Substitutions in a minibinder against a GreA/GreB C-terminal domain protein

The surface covered by the binder was a patch of strands, helices and loops, with hydrophobic side chains among charged and polar ones. It belonged to a transcription elongation factor GreA/GreB C-terminal domain-containing protein from the Parcubacteria group. All structures and binding effects described here were computed, and experiments might show otherwise.

Target sequence: MNQTLAHNIQNNSIAIGDWAQVKMPDGSIREFTLASPQEINPSQGKISNESPIGKALWGHVAGDICQYRVGPNSRELLILQVKKA

Starting sequence of the 92-residue binder: SKKEKLIEVFREQLELVEKLAEAEERRDREGVENVLGEMLNKLEEAKKKVPSKYLNIVEDAIIGILSIDYNQSEIIRKLIEKLLEKVKEEED

In silico complex, binder last:
């Protein structure tokens, strides 16, 4: 494999259909899948890519810290793992 | 009881969902954001007061609201109703 770190980042970046395991600000572990509009189901972790959490995850890779907002406050989540669809 | 207080919090959330739906119907983006913010603030306050066995349920509500774009108040209502049932099923 002559691929660089950039290759590994591209293979792990989050897009529609991809699954991500994250660490929430309270320390809990959550799992999300970015879903098409017909498949959105927050109870199953299937979230909109246009939602606050979905926007935060979009295009990021494992190891990234990304941010979303709760009212006037921003919150961080740590992407632990990404599984491509 | 703490269970009953949390049930009341979730009933308040359902009332806020009605206001959310009204703002969505008017296409009042500022109104939608204000109601969502109020919903999240009340859930964050409740999270500080509940026994640990309810923490995941309250956090699921917060995350669910954050997982939905505008114009999807029906999905939020179904989520809150499902989580209210989970609260009712938990042992005191």
């Amino acid at each position: 494999m002559n691929q660089t770190l950039a290759h590994n980042i591209q293979n792990n970046s989050i897009a529609i259909g991809d699954w991500a395991q994250v660490k929430m600000p309270d320390g809990s572990i959550r799992e999300f899948t970015l879903a098409s509009p017909q498949e959105i189901n927050p109870s199953q972790g299937k979230i909109s890519n246009e939602s606050p959490i979905g926007k935060a995850l979009w295009g990021h890779v494992a190891g990234d810290i990304c941010q979303y907002r709760v009212g006037p406050n921003s919150r961080e989540l740590l992407i632990l793992q990404v599984k491509k669809a | 009881s703490k269970k009953e207080k949390l049930i009341e919090v979730f009933r308040e959330q359902l009332e806020l969902v009605e206001k959310l739906a009204e703002a969505e119907e008017r296409r009042d983006r500022e109104g939608v954001e204000n109601v969502l913010g109020e919903m999240l603030n009340k859930l964050e306050e409740a999270k500080k007061k509940v026994p640990s066995k309810y923490l995941n349920i309250v956090e699921d509500a917060i995350i669910g609201i954050l997982s939905i774009d505008y114009n999807q108040s029906e999905i939020i209502r179904k989520l809150i109703e499902k989580l209210l049932e989970k609260v009712k099923e938990e042992e005191d």

Initially, helix 3 of the binder placed I63 against target M24, F32 and I53, L66 against target P52, I53, Y68 and V70, and S67 against target I47. Binder E44 and D60 formed salt bridges with target R75 and R30, respectively. Each variant was made from, and compared with, the best design so far, termed the baseline.

1. According to the structural model, L36M+D69S increased binding. In the binder loop, D69 had lain near the like charge of target E50, whereas S69 packed on E50 and hydrogen-bonded to target S48. Relief of repulsion plausibly outweighed the contacts lost by binder S67 and I68 with target S51 and P42, although D69S was not tested alone. Position 36, in helix 2, made no steady contact before or after. Both substitutions were carried forward.

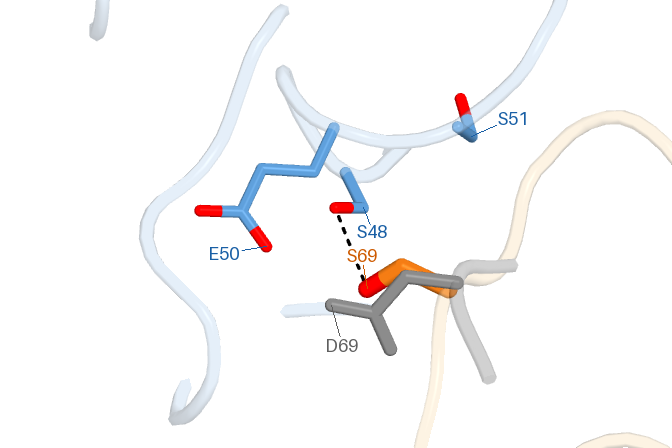
D69S beside target S48, E50 and S51, with the old side chain gray, the new one orange and target residues blue. These views use one predicted model apiece and draw its polar contacts as dashes; the text follows the consensus of the predictions, so the two can differ.

2. When it came to E59M, predicted binding became far worse. The substitution removed a negative charge in helix 3 close to target D26, which might have seemed helpful, but the variant could not be placed reliably on the target. The contacts offered no explanation, and the baseline stood.

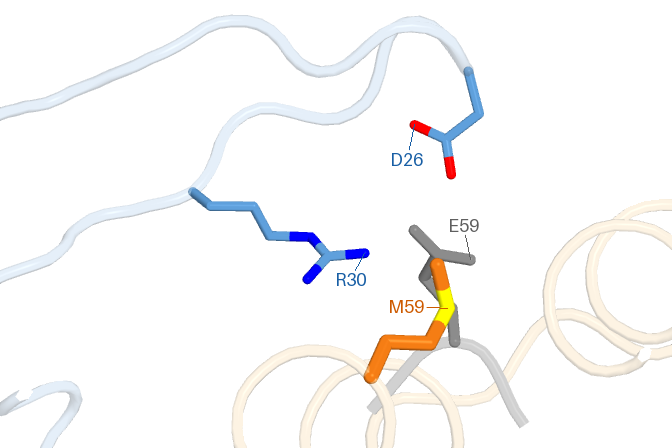
E59M with target D26 and R30.

3. Per the model, V17T+E59M probably lowered affinity sharply. Binder V17, in helix 1, had no lasting contact with the target. With a polar threonine there, the M59 design still lacked a dependable binding mode, and it was discarded.

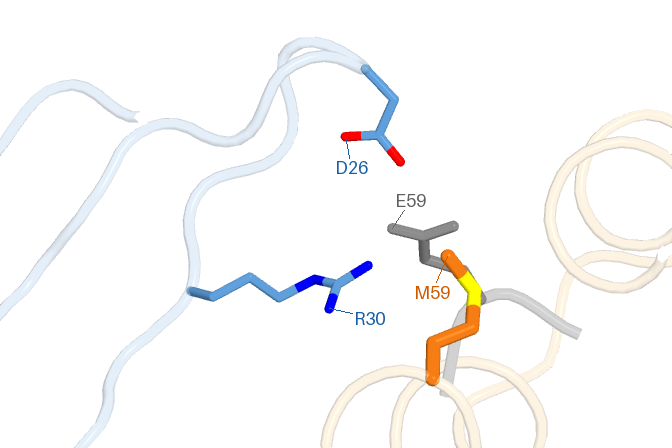
E59M near target D26 and R30.

4. The structural model indicated that I63W+S67L+I68S greatly decreased binding. Binder I63 had rested on target M24, R30 and F32, and S67 on target P42 and I47, while I68 only grazed the surface. Larger side chains at two packed positions may have crowded the interface, but no credible complex emerged to show this. The baseline was kept.

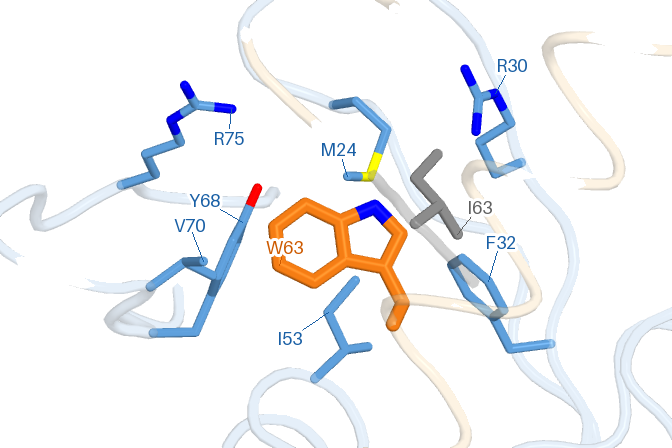
I63W with target residues including M24, R30, F32 and I53.

5. As for E33D+E59M, binding was predicted to be far worse. Binder E33, in helix 2, had not engaged the target steadily. The variant's placement was again uncertain, and since E59M alone had the same effect, little could be inferred about the aspartate. Neither substitution was retained.

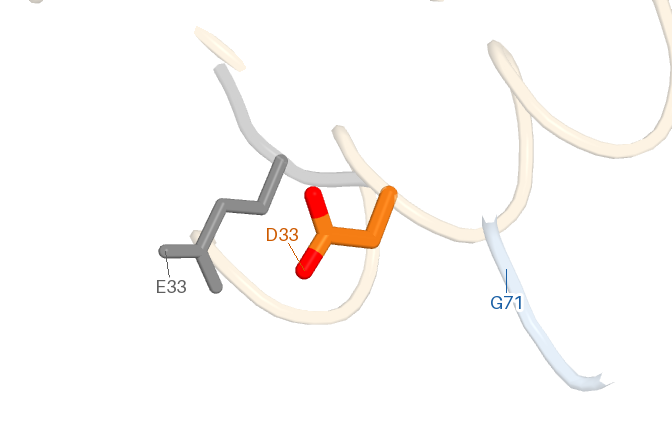
E33D beside target G71.

6. In the model, L40V+E59M probably reduced affinity severely. Binder L40, in helix 2, had packed on target V70, but whether the smaller valine could do so was unclear, because this variant also found no trustworthy position. The baseline was unchanged.

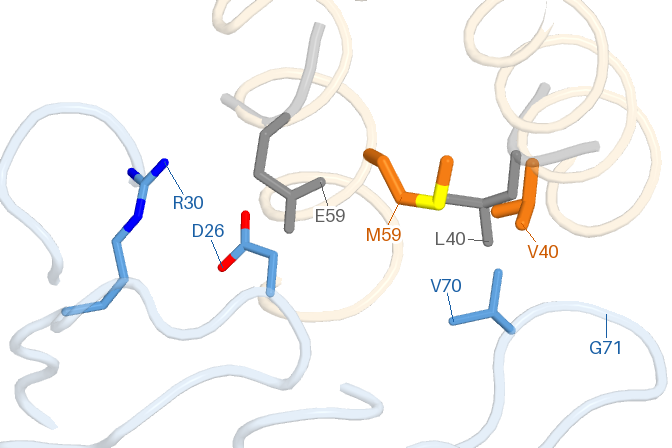
L40V+E59M laid onto the earlier design's pose, with target D26, R30, V70 and G71.

7. According to the structural model, L55A+E59M+N71G increased binding. Binder M59 now packed on target M24 and D26, replacing a repulsive charge with a flexible, nonpolar side chain. Binder positions 55 (helix 3) and 71 (loop) had no steady contacts in either form. Given the earlier M59 variants, one or both probably helped the binder accommodate methionine, by a route the contacts did not reveal. All three substitutions entered the baseline.

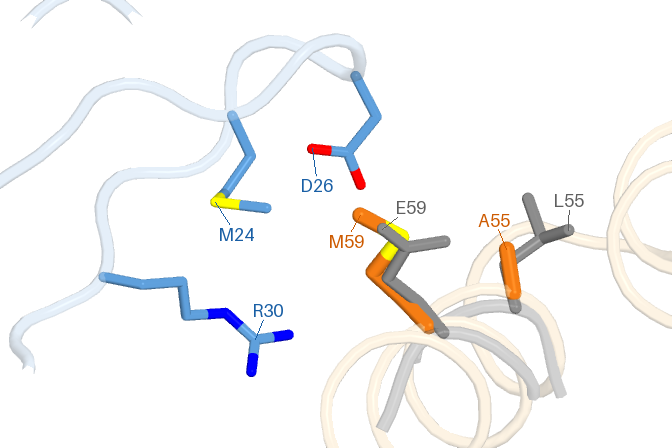
E59M and L55A with target M24, D26 and R30.

8. With L40V alone, predicted binding improved. Valine packed on target V70 just as leucine had, so the gain involved no new partner. The shorter side chain may simply have fitted the space better. Its earlier poor showing had probably reflected the accompanying E59M, and V40 was now adopted.

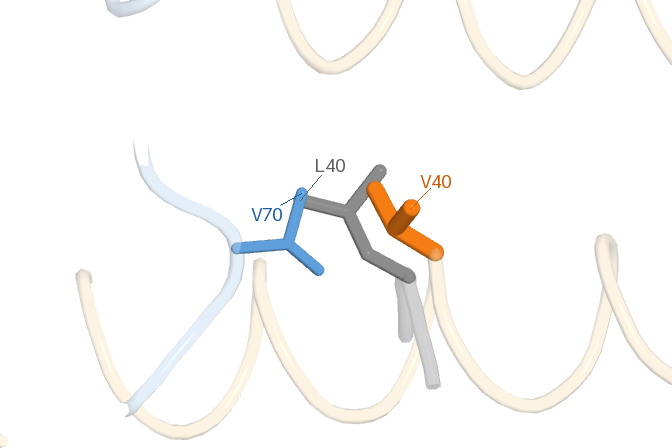
L40V against target V70.

9. Per the model, I63D+L79M probably lowered affinity. Binder D63 still lay on target R30 and F32 and added a salt bridge to R30. Binder N41 gained a hydrogen bond to target R75, but M59 shifted from target M24 and D26 to R30. Placing a charge against an aromatic ring may have cost more than the salt bridge returned. Position 79, in helix 4, remained marginal to the interface, and the variant was rejected.

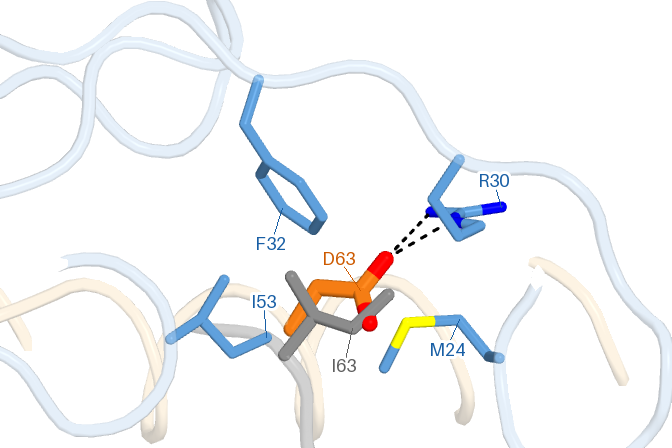
I63D with target M24, R30, F32 and I53.

10. The structural model showed increased binding for E33D+I76L. Unlike the glutamate, binder D33 hydrogen-bonded to the backbone of target G71 through both its side chain and its own backbone, suggesting that the shorter acid suited a close approach to this loop. Binder N41 also gained a hydrogen bond to target N73, and L66 packed on target V70. L76, in helix 4, made no steady contact, though an indirect contribution remained possible. The pair became part of the baseline.

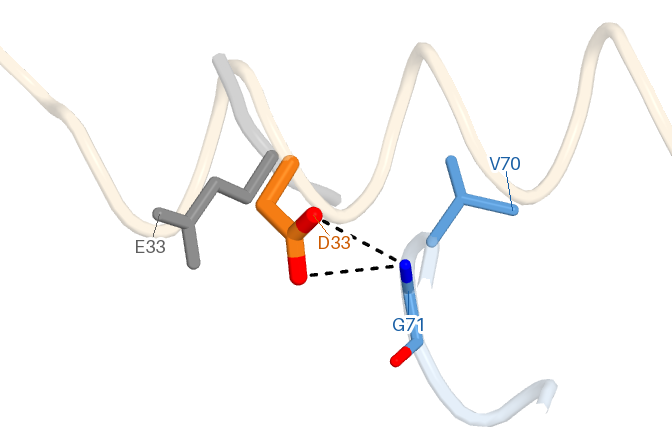
E33D with target V70 and G71.

11. In the case of L66G, predicted binding became far worse. Binder L66 had packed on target P52, I53, Y68 and V70, whereas glycine kept only the backbone hydrogen bond with I53. Binder D33, M36 and S67 also lost contacts, which new packing by V40 and I63 did not offset. The leucine therefore appeared to be a hydrophobic anchor, and it was kept.

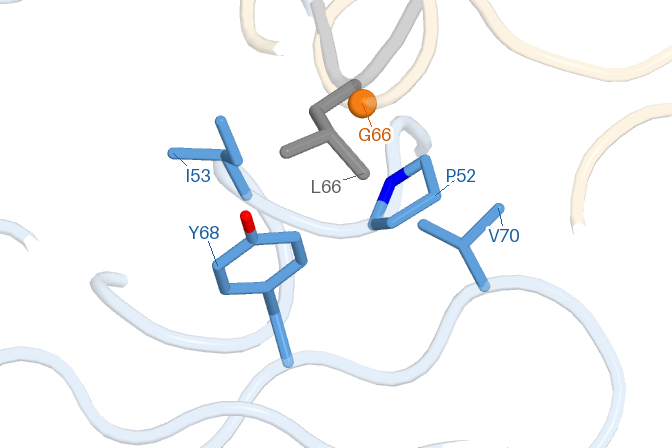
L66G with target P52, I53, Y68 and V70.

12. Per the model, D33S+K47L+N56Y probably weakened affinity. In helix 2, S33 only brushed target G71, and L47 lost the lysine's salt bridge with target D26. In helix 3, Y56 packed on target R30, which the asparagine had hardly reached. The lost polar interactions plausibly outweighed this packing, and the baseline stood.

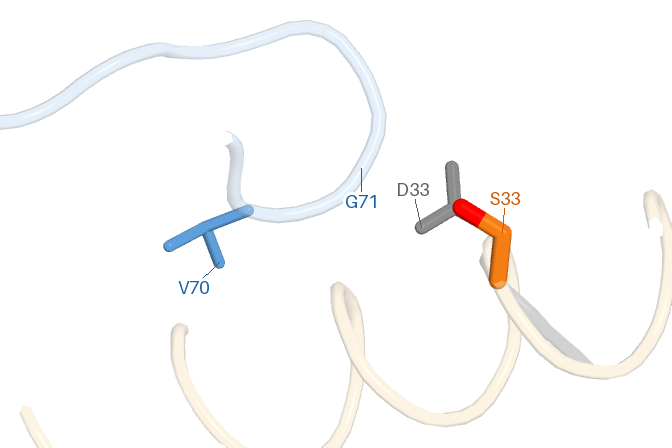
D33S with target V70 and G71.

13. According to the structural model, E44D+M59V decreased binding. Binder D44 preserved the salt bridge with target R75, but V59 reached only target D26, leaving target M24 to binder I63. The backbone-to-backbone bond between binder D33 and target G71 also disappeared. Either shortened side chain could have been responsible, and neither was kept.

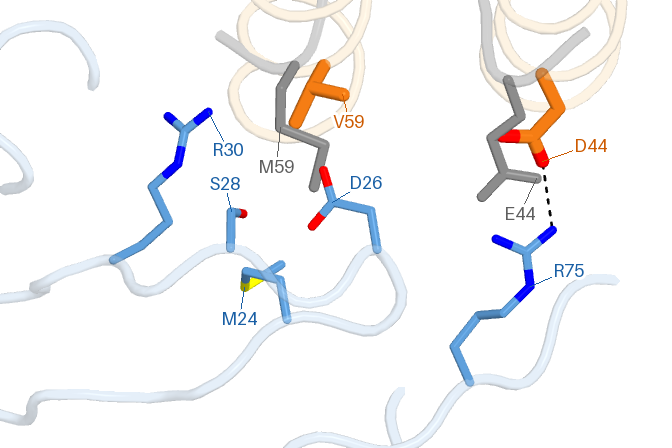
M59V and E44D with target M24, D26, S28, R30 and R75.

14. For M36Y+M59Y, binding was predicted to be far worse. Binder Y59 kept the methionine's packing, extended it to target R30 and hydrogen-bonded to target D26 and S28. However, Y36 lost the packing that M36 had by then established on target P52, and the bonds from binder D33 and N41 to target G71 and N73 vanished. The bulky rings may have displaced helix 2, and the variant was discarded.

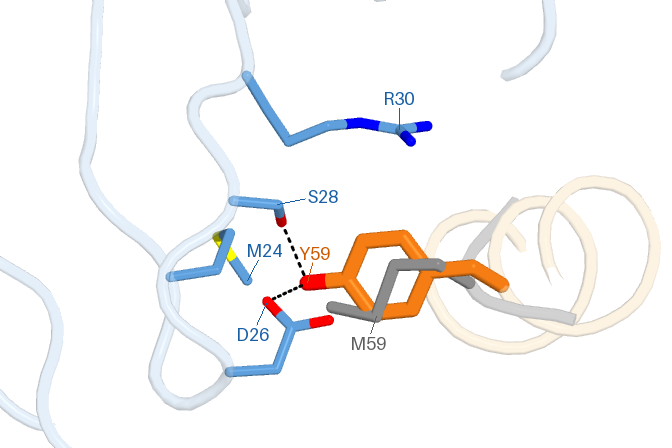
M59Y with target M24, D26, S28 and R30.

15. In the model, M36S+K47Q+N56S probably left affinity about the same. Binder S36 gave up target P52, and Q47 replaced the salt bridge to target D26 with a hydrogen bond. Meanwhile, binder S56 gained a backbone hydrogen bond to target R30, and binder Q72 bonded to the backbone of target P37. Gains and losses may have balanced, and the baseline was retained.

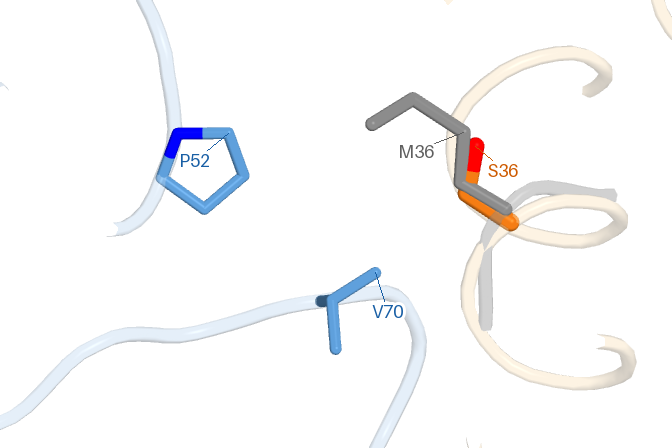
M36S with target P52 and V70.

16. The structural model indicated decreased binding for D33E+M59E, which restored two starting residues. Binder E33 lost hold of target G71, N41 lost its bond to target N73, and E59 exchanged packing on target M24 and D26 for like-charge proximity to D26. This agreed with the earlier gains without separating the two positions. D33 and M59 remained.

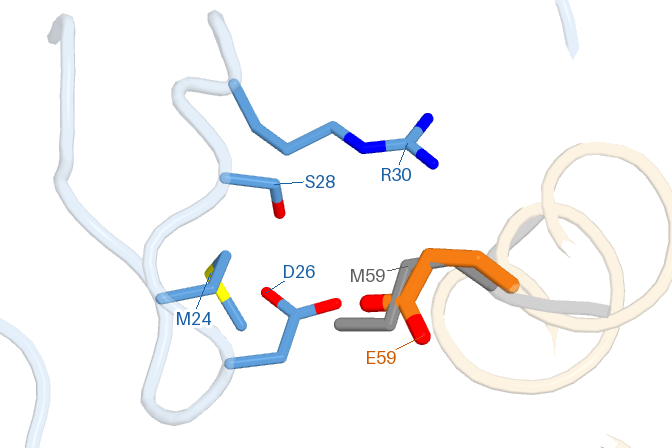
M59E with target M24, D26, S28 and R30.

17. When it came to E44A+M59Q+I75R, predicted binding worsened. Binder A44 could not form the salt bridge with target R75, and Q59 hydrogen-bonded to target D26 but lost target M24. In helix 4, the new arginine packed on target I40 and bonded to its backbone but gave up target P42. The new hydrogen bonds apparently did not repay these losses, and the baseline stood.

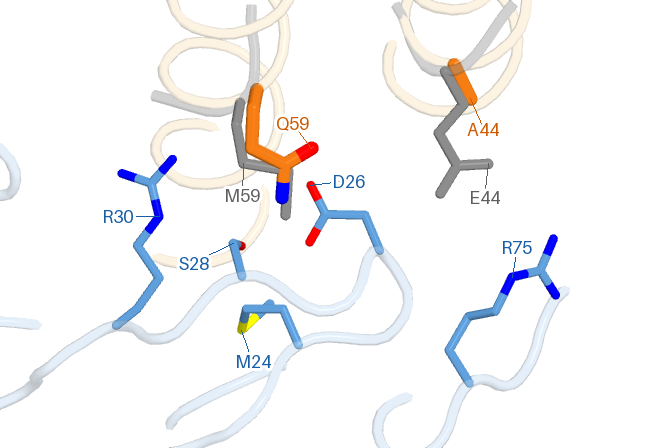
M59Q and E44A with target M24, D26, S28, R30 and R75.

18. Per the model, N41D+S67A probably lowered affinity. Binder D41 traded the hydrogen bond with target N73 for a salt bridge to target R75, already paired with binder E44. Binder A67 retained the serine's packing on target P42 and I47 and its backbone bond with target S48. The contacts did not clearly account for the decline, and neither substitution was adopted.

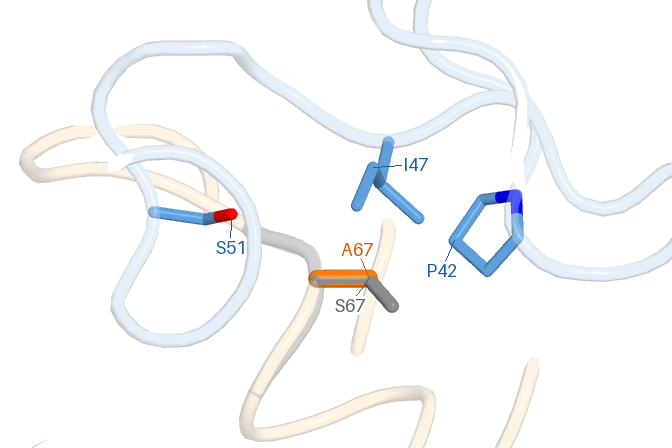
S67A with target P42, I47 and S51.

19. According to the structural model, D60E+L66F decreased binding. Binder E60 kept the salt bridge with target R30. Binder F66 extended the leucine's packing to target R69 and R75 but lost its backbone bond to target S51. In helix 2, M36 and V40 changed partners and D33 lost its backbone-to-backbone bond with target G71, suggesting that the larger ring shifted the binder. The variant was set aside.

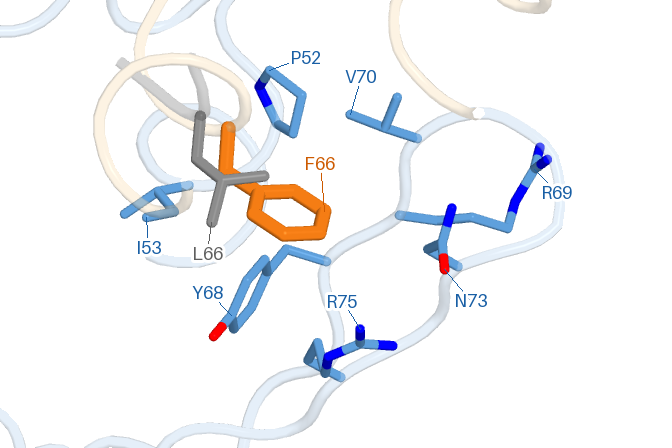
L66F with target P52, I53, Y68, R69, V70, N73 and R75.

The best design overall was variant 10, which carried E33D+L36M+L40V+L55A+E59M+D69S+N71G+I76L. Its interface was modelled with confidence, and it was predicted to bind far better than the starting design.

Final sequence: SKKEKLIEVFREQLELVEKLAEAEERRDREGVDNVMGEMVNKLEEAKKKVPSKYANIVMDAIIGILSISYGQSEILRKLIEKLLEKVKEEED

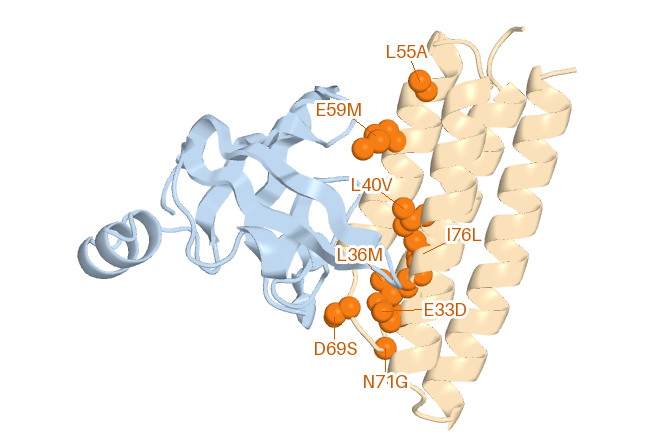
The whole final complex, with the target pale blue, the binder pale orange and side chains differing from the start as orange spheres.

The predictions favored a hydrophobic center of moderately sized binder side chains: leucine at 66 on target P52, I53, Y68 and V70, isoleucine at 63 on target R30 and F32, and valine at 40 on target V70. Methionine at 59 suited target M24 and D26, but only in designs that also carried L55A+N71G. A small residue at binder 67 and isoleucine at 75 covered the region around target P42.

Around this center, the favored binder had a short acid at 33 for the backbone of target G71, asparagine at 41 for target N73, and a neutral serine at 69 beside target S48 and E50. Binder E44, K47 and D60 complemented target R75, D26 and R30, although a variant with glutamine at 47 and serine at 36 fared about as well. The predictions most clearly disfavored removing the side chain at 66. With less certainty, since these substitutions came in combinations, they also disfavored aromatic residues at binder 36, 59, 63 and 66, a charge at 63, and acids facing target D26 or E50.